# Mutating a minibinder against a Caloramator DUF324 domain-containing protein

Target, the DUF324 domain-containing protein: MVKKVYEIVIEIKTPFIISSGNIEGEMIDKATVKMNNKPFIPGSTLKGKVRDNLLMILKSKLNEDKAEELVSRLFGSKGYCPSKIYFTDLLPEEEKGTNVRYGVAIDRFRKVSKDKALYSFETADIGIYKGKVEAYIDEEIDLEELIMAFKMIDFIGGSKSRGCGRCKVDIREVKA

Starting minibinder, 64 residues: MSRSRDGDELTPELRERFVKYALRYASVIPDEDQLERILAVFEEQFGFTPEDLDRVRRRYRALR

Structure prediction before any mutation:
């Protein structure tokens, strides 16, 4: 088993939204998560996407049960299999804020009269967000495939179909 | 093999290793929309050439 520490750099190319709460009422906020009034990317969001990508990569060469076993050993599973990979939150490199937009939906489904559904949503600014990953990696897991799982991430957050949250993920080993 | 930090570009050797992984990955991609999204990532992140992308597309179609 090998200990690795990586720096993660995510370049957000389009504004993103990672919602933490239920929408109360149709016309009130879908707001991206913040820390100290600044947008960020939760480490758990990144961890989930990497887990999914690594599983897909391992299924390309292993049977499903073995692939799931290896992923669970690294990322943990409910019950008694603790995670061996630890993500920090990813924080903005420079001053970043959010933007509130109002959705004025022309109701294309009804085709008859427009319904005014005033809908506000708050997105996080584009640019660089950084974090770290510490992992204790079983030798059965190829490090290059783990790196591939990170780099395959191409969006973060909701509303992917509307182009939100497009990104590029870079990962590099920290030399201790 | 090397993980170059010079401008985020992969060496040709590492890129070819990722092409080999992508050919294997084609067996688990559920549909062509996901295939094309993933191929765009491979091109951007791993420097896949048009020929590399076509190799993966052909493999995907052969498995279906």
């Amino acid at each position: 088993m090998v200990k690795k520490v990586y720096e993660i750099v995510i370049e957000i190319k389009t504004p993103f939204i990672i919602s933490s709460g239920n929408i109360e009422g149709e016309m009130i906020d879908k707001a991206t998560v913040k820390m100290n009034n600044k947008p960020f990317i939760p480490g758990s969001t990144l961890k989930g996407k990497v887990r999914d990508n690594l599983l897909m990569i391992l299924k390309s060469k292993l049977n499903e049960d073995k692939a799931e076993e290896l992923v669970s050993r690294l990322f943990g599973s409910k019950g008694y299999c603790p995670s061996k990979i630890y993500f920090t939150d990813l924080l903005p490199e420079e001053e970043k804020g959010t933007n509130v937009r109002y959705g004025v939906a022309i109701d294309r489904f009804r085709k008859v009269s427009k319904d005014k559904a005033l809908y506000s949503f708050e997105t996080a600014d584009i640019g660089i967000y950084k974090g770290k990953v510490e992992a204790y990696i079983d030798e059965e897991i190829d490090l290059e495939e783990l790196i591939m799982a990170f780099k395959m991430i191409d969006f973060i957050g909701g509303s992917k179909s509307r182009g939100c949250g497009r990104c590029k993920v870079d990962i590099r080993e920290v030399k201790a | 093999m090397s993980r170059s930090r010079d401008g985020d570009e992969l060496t040709p050797e590492l890129r070819e290793r990722f092409v080999k992984y992508a050919l294997r990955y084609a067996s688990v991609i559920p549909d062509e929309d996901q295939l094309e999204r993933i191929l765009a990532v491979f091109e951007e992140q791993f420097g896949f050439t048009p020929e590399d992308l076509d190799r993966v597309r052909r493999r995907y179609r052969a498995l279906r």

The target site combined nonpolar helical residues (Met56, Ile57, Ile147, Met148, Met152), charged residues (Glu144, Glu145, Lys151, Asp154) and a strand running from Cys167 to Glu173. All structures and binding changes were computed, and none was checked by experiment. Each candidate was made from, and compared with, the working design, meaning the best so far.

## Candidate 1: Arg5 to Tyr, Arg24 to Lys, Val28 to Ile

These mutations, in the binder's N-terminal loop and first helix, were predicted to impair binding. Neither this candidate nor the starting design could be placed reliably on the target, so contacts offered no explanation.

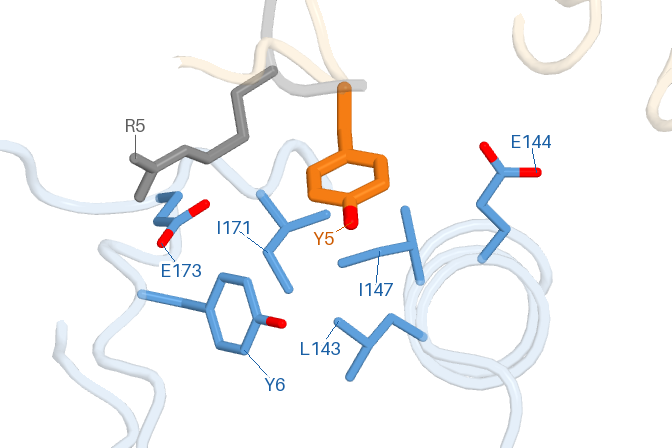
Arg5 to Tyr, overlaid in the candidate's pose, with the old side chain gray, the new orange, and target residues including Ile147, Ile171 and Glu173 blue. Here and below, any dashes link polar atoms that lie close in one sampled model; the text follows the consensus of the predictions, so the two can differ.

## Candidate 2: Pro30 to Lys, Val41 to Pro, Phe42 to Gln

Predicted binding was impaired, and the pose remained uncertain. The mutations removed a loop proline and put proline and a polar side chain into the second helix. Proline often disrupts helices, but its effect was not isolated.

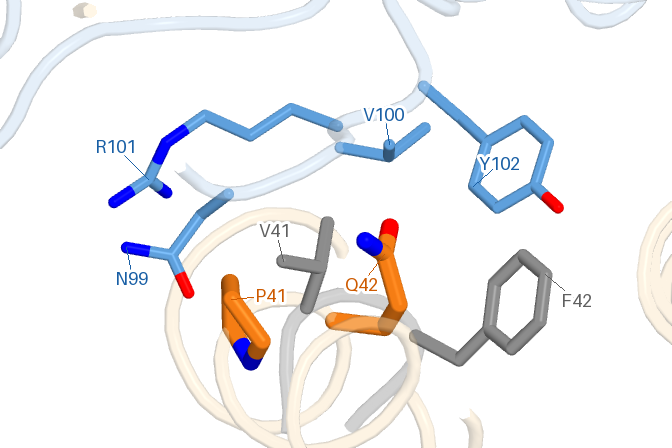
Val41 to Pro and Phe42 to Gln, overlaid near target Asn99 through Tyr102.

## Candidate 3: Met1 to Tyr, Arg24 to His, Arg37 to Tyr

This set was predicted to impair binding. It made the N-terminus aromatic and took an arginine from each helix without defining an interface.

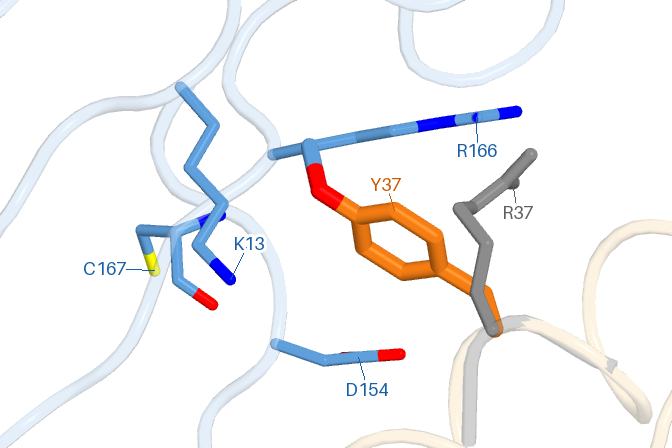
Arg37 to Tyr, overlaid near target Lys13, Asp154 and Arg166.

## Candidate 4: Phe42 to Tyr

Adding a hydroxyl to this second-helix ring impaired modelled binding. No dependable pose showed why.

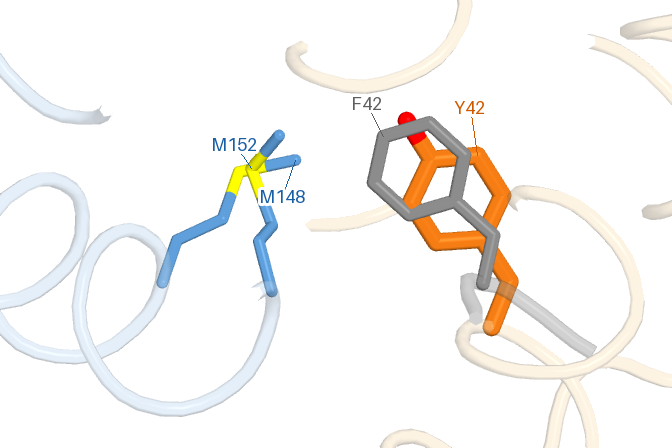
Phe42 to Tyr beside target Met148 and Met152.

## Candidate 5: Asp8 to His, Arg17 to Lys, Tyr25 to His

Together, these loop and first-helix mutations were expected to impair binding. The binder's placement stayed unresolved.

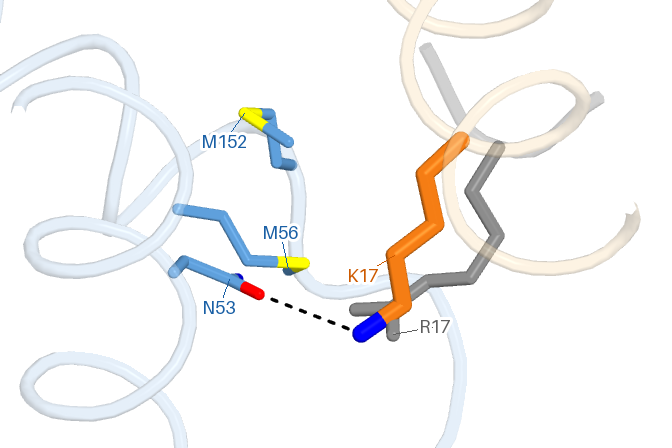
Arg17 to Lys, overlaid near target Asn53, Met56 and Met152.

## Candidate 6: Arg5 to Met, Phe42 to Trp, Phe46 to Met

The prediction was impaired binding. Removing a loop charge and reshaping the second helix's nonpolar face yielded no trustworthy contacts.

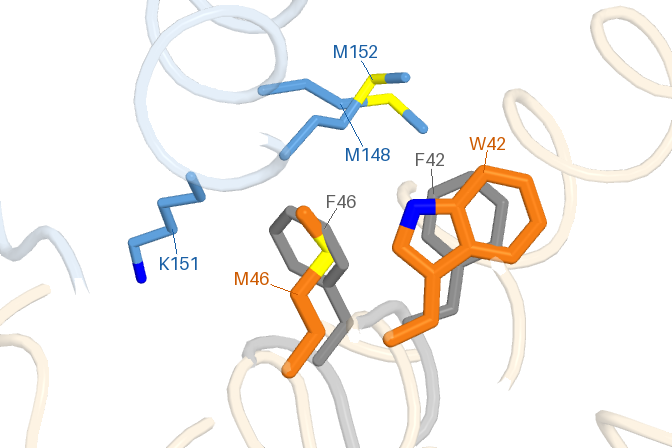
Phe46 to Met and Phe42 to Trp beside target Met148, Lys151 and Met152.

## Candidate 7: Gln45 to Phe

Exchanging an amide for an aromatic ring in the second helix was predicted to impair binding. The pose was still doubtful, and the starting sequence remained the working design.

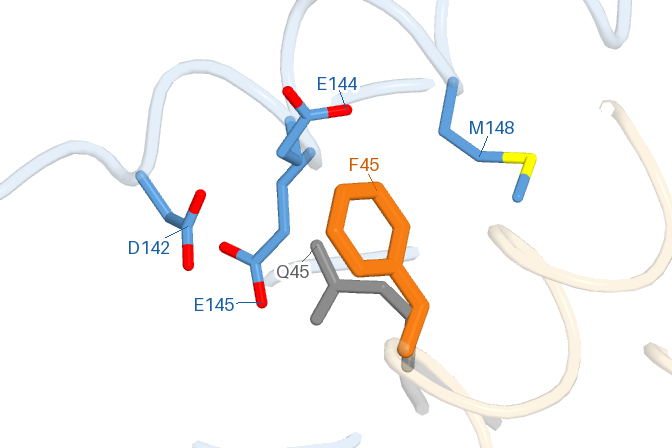
Gln45 to Phe, overlaid near target Glu144, Glu145 and Met148.

## Candidate 8: Gly7 to Tyr

This loop mutation was predicted to improve binding greatly, and it was carried forward. Where glycine had given no reliable pose, Tyr7 packed against target Ile147 and Ile171, while its backbone hydrogen-bonded to target Lys151 and the Ile171 backbone. The ring probably anchored the loop on the nonpolar isoleucines, and losing glycine's flexibility may have helped it pair with the target strand.

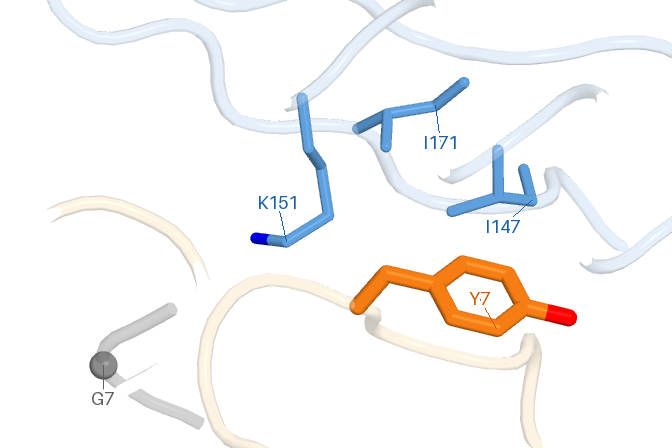
Gly7 to Tyr, overlaid near target Ile147, Lys151 and Ile171.

## Candidate 9: Phe42 to Tyr

On the new working design, this mutation severely impaired predicted binding. Phe42 had touched target Met148 and Met152, whereas tyrosine kept only Met148. Binder Phe18 also lost target Ile147, and binder Arg24 lost its hydrogen bond to target Ser60 and its packing against Lys61. A polar hydroxyl probably fitted poorly among the methionines and disturbed the neighbouring helix.

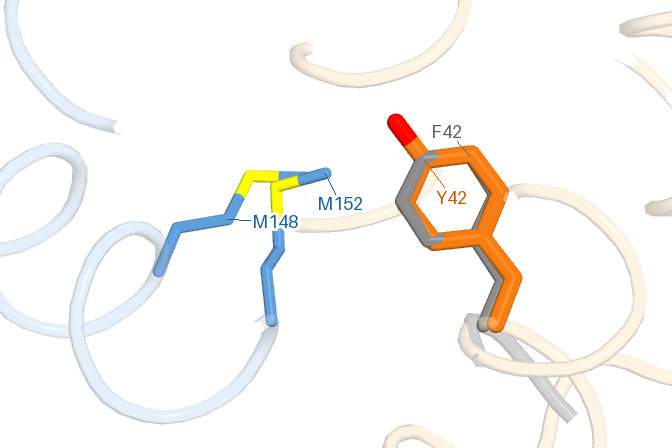
Phe42 to Tyr with target Met148 and Met152.

## Candidate 10: Ser4 to Pro, Arg5 to Ile, Val41 to Ile

Predicted binding was essentially unchanged, and the mutations were not kept. Pro4 traded serine's hydrogen bond to the target Glu173 backbone for packing. Ile5 preserved backbone pairing with Glu173, which needs no particular side chain, and Ile41 lay against target Met152 and Asp154 as valine had.

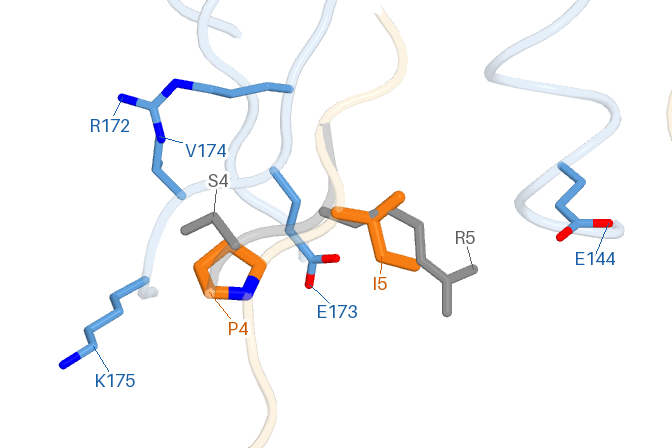
Arg5 to Ile and Ser4 to Pro near target Arg172 through Lys175.

## Candidate 11: Asp8 to Ser, Tyr21 to Leu, Gln45 to His

This combination was predicted to improve binding and became the working design. In the loop, Ser8 gave up a hydrogen bond to the target Ile171 backbone but removed a negative charge beside target Asp170. In the first helix, Leu21 kept tyrosine's packing against target Glu144, Glu145 and Met148, without its hydrogen bond to Glu144.

His45 retained glutamine's contacts with target Lys151, Ile153 and Lys168, adding a hydrogen bond to the Lys151 backbone and packing against Asp154. Binder Arg24 and Glu44 gained hydrogen bonds to target Ile57 and Lys168, respectively. Relief of charge repulsion was a plausible cause, but no mutation was tested alone.

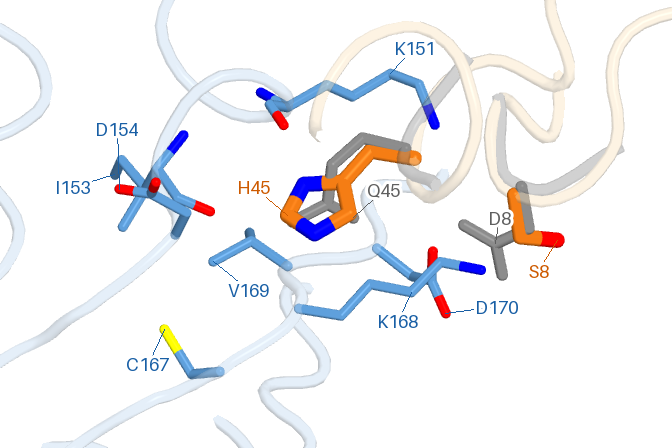
Gln45 to His and Asp8 to Ser near target Lys151, Asp154, Lys168 and Asp170.

## Candidate 12: Phe18 to Tyr, Ile38 to Met, Glu44 to Met

Modelled binding held about level, so the working design stood. Tyr18, in the first helix, kept its packing and added a hydrogen bond to the target Glu144 backbone. In the second helix, Met38 settled against target Met152, which isoleucine had only grazed. However, binder Phe42 lost Met152, and Met44 gave up glutamate's salt bridge to target Lys13. Gains and losses may have cancelled.

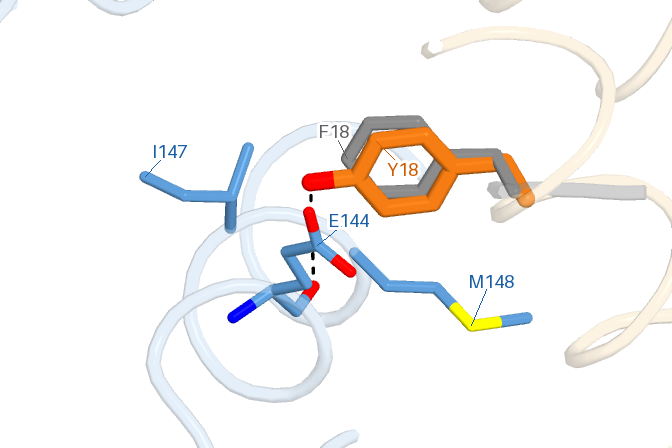
Phe18 to Tyr beside target Glu144, Ile147 and Met148.

## Candidate 13: Tyr7 to Lys, Leu14 to Phe, Arg37 to Asn

These mutations were predicted to impair binding sharply, and the binder could no longer be placed reliably. They removed the ring lying on target Ile147 and Ile171, and the arginine that formed a salt bridge with target Asp154. Leu14, in the first helix, had merely brushed target Glu144. Candidate 8 made the loss of Tyr7 the likeliest cause, though it was not isolated here.

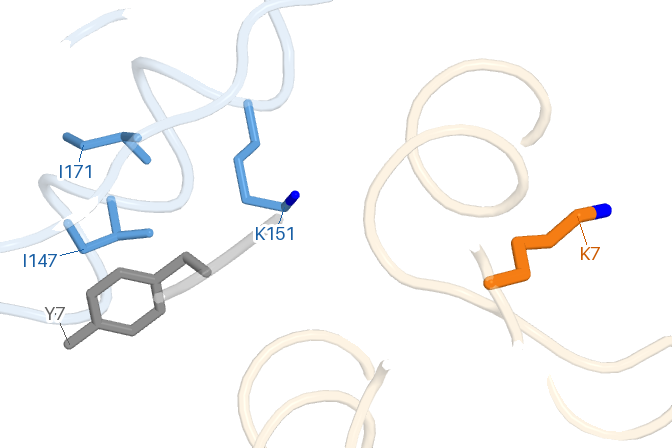
Tyr7 to Lys, overlaid in the working design's pose near target Ile147, Lys151 and Ile171.

## Candidate 14: Phe18 to Leu, Tyr25 to Ala, Phe42 to Trp

A large impairment of binding was predicted. Leu18 lost target Ile147 and Met148, Ala25 lost target Met56, and the bulkier Trp42 added contact with target Lys151. The binder shifted, separating its Tyr7 from target Ile147 and breaking its Arg5 backbone bond to target Glu173. Resizing these aromatic residues together probably spoiled the fit of both helices and loop.

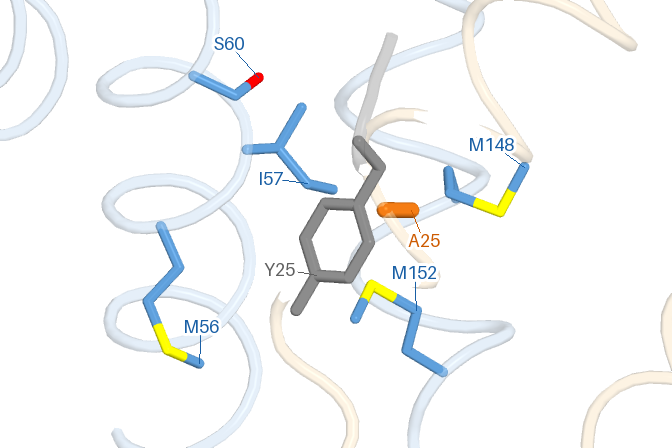
Tyr25 to Ala beside target Met56, Ile57, Met148 and Met152.

## Candidate 15: Ser4 to Pro, Arg5 to Ile, Ser8 to Ala

Computed binding was greatly impaired. The loop slipped by two residues: Ile5 took Tyr7's place against target Ile147, Lys151 and Ile171, and binder Arg3 paired with target Glu173. Ala8 lost serine's contact with target Asp170. Pro4 and Ile5 had been tolerated in candidate 10, so the slip probably depended on Ala8 or the changed background.

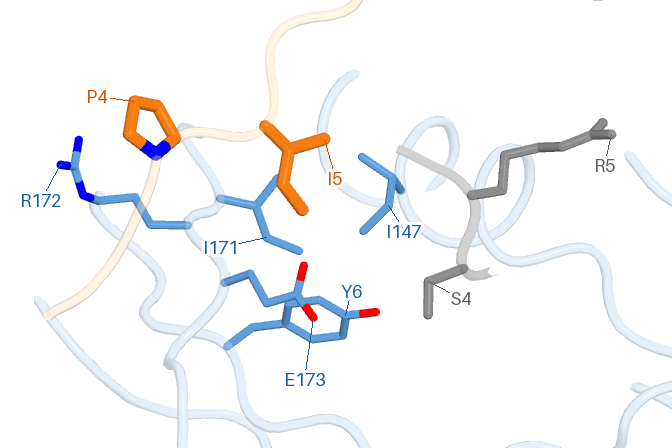
Arg5 to Ile and Ser4 to Pro, overlaid near target Ile147, Ile171, Arg172 and Glu173.

## Candidate 16: Ser4 to Met, Val28 to Ile, His45 to Ala

Little change in binding was predicted, and nothing was carried forward. Met4 exchanged a hydrogen bond for packing along target Glu173 to Lys175. Ile28 kept target Met56 and Ser60 but lost Lys59. Ala45 lacked histidine's side-chain hydrogen bonds, yet its backbone still bonded to target Lys151. Either histidine was dispensable or the other mutations compensated.

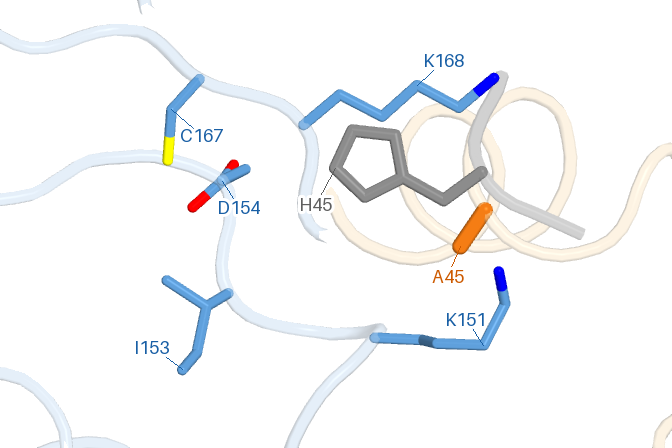
His45 to Ala near target Lys151, Ile153, Asp154 and Lys168.

## Candidate 17: Glu32 to Asp, Arg37 to Gln, His45 to Gln

These second-helix mutations left predicted binding about the same and were not adopted. Position 32 had no persistent target contact before or after. Gln45 hydrogen-bonded to the backbones of target Ile153 and Cys167. Gln37 lost the salt bridge to target Asp154 but also removed a positive charge near target Lys160, possibly an even trade.

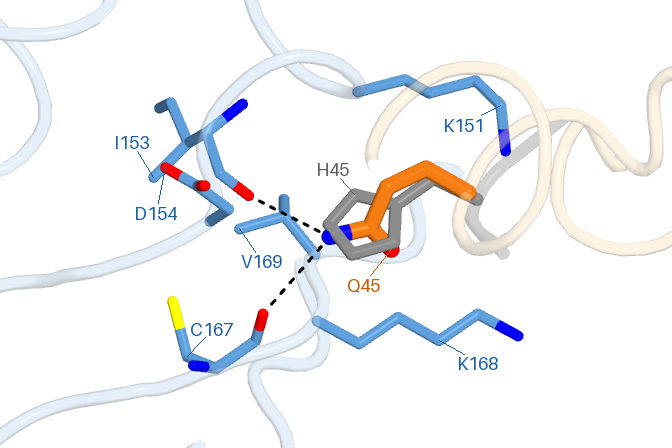
His45 to Gln near target Lys151, Ile153, Cys167 and Lys168.

## The final design

Candidate 11 was the best overall, carrying Gly7 to Tyr, Asp8 to Ser, Tyr21 to Leu and Gln45 to His. It was predicted to bind far better than the start, with a confidently modelled interface.

Final sequence: MSRSRDYSELTPELRERFVKLALRYASVIPDEDQLERILAVFEEHFGFTPEDLDRVRRRYRALR

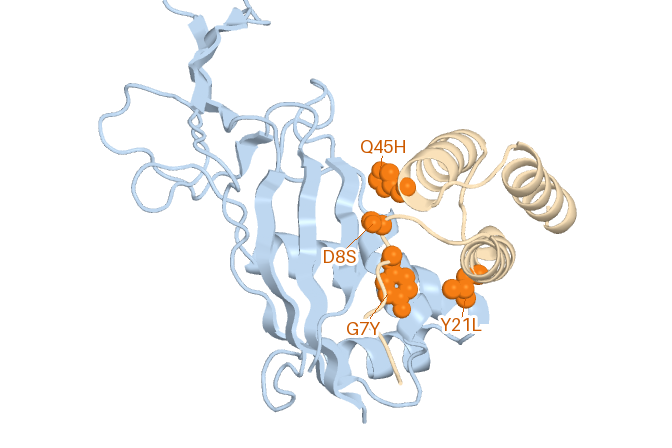
The final complex, with the target pale blue, the binder pale orange and side chains differing from the start as orange spheres.

## What this target wants from a binder

The predictions favored a loop paired backbone to backbone with target Ile171 and Glu173, anchored by binder Tyr7 on Ile147 and Ile171. A neutral, polar serine at binder position 8 appeared to suit target Asp170, although that evidence came from a combination.

On the binder's helices, they favored large, mostly nonpolar side chains (Phe18, Leu21, Tyr25, Phe42 and Phe46) covering the patch around target Met148 and Met152. Binder positions 37, 44 and 45 made polar contacts but tolerated replacement in some combinations.

They argued against removing Tyr7, making Phe42 more polar, resizing several interface aromatics at once, and loop mutations that let another residue take Tyr7's place.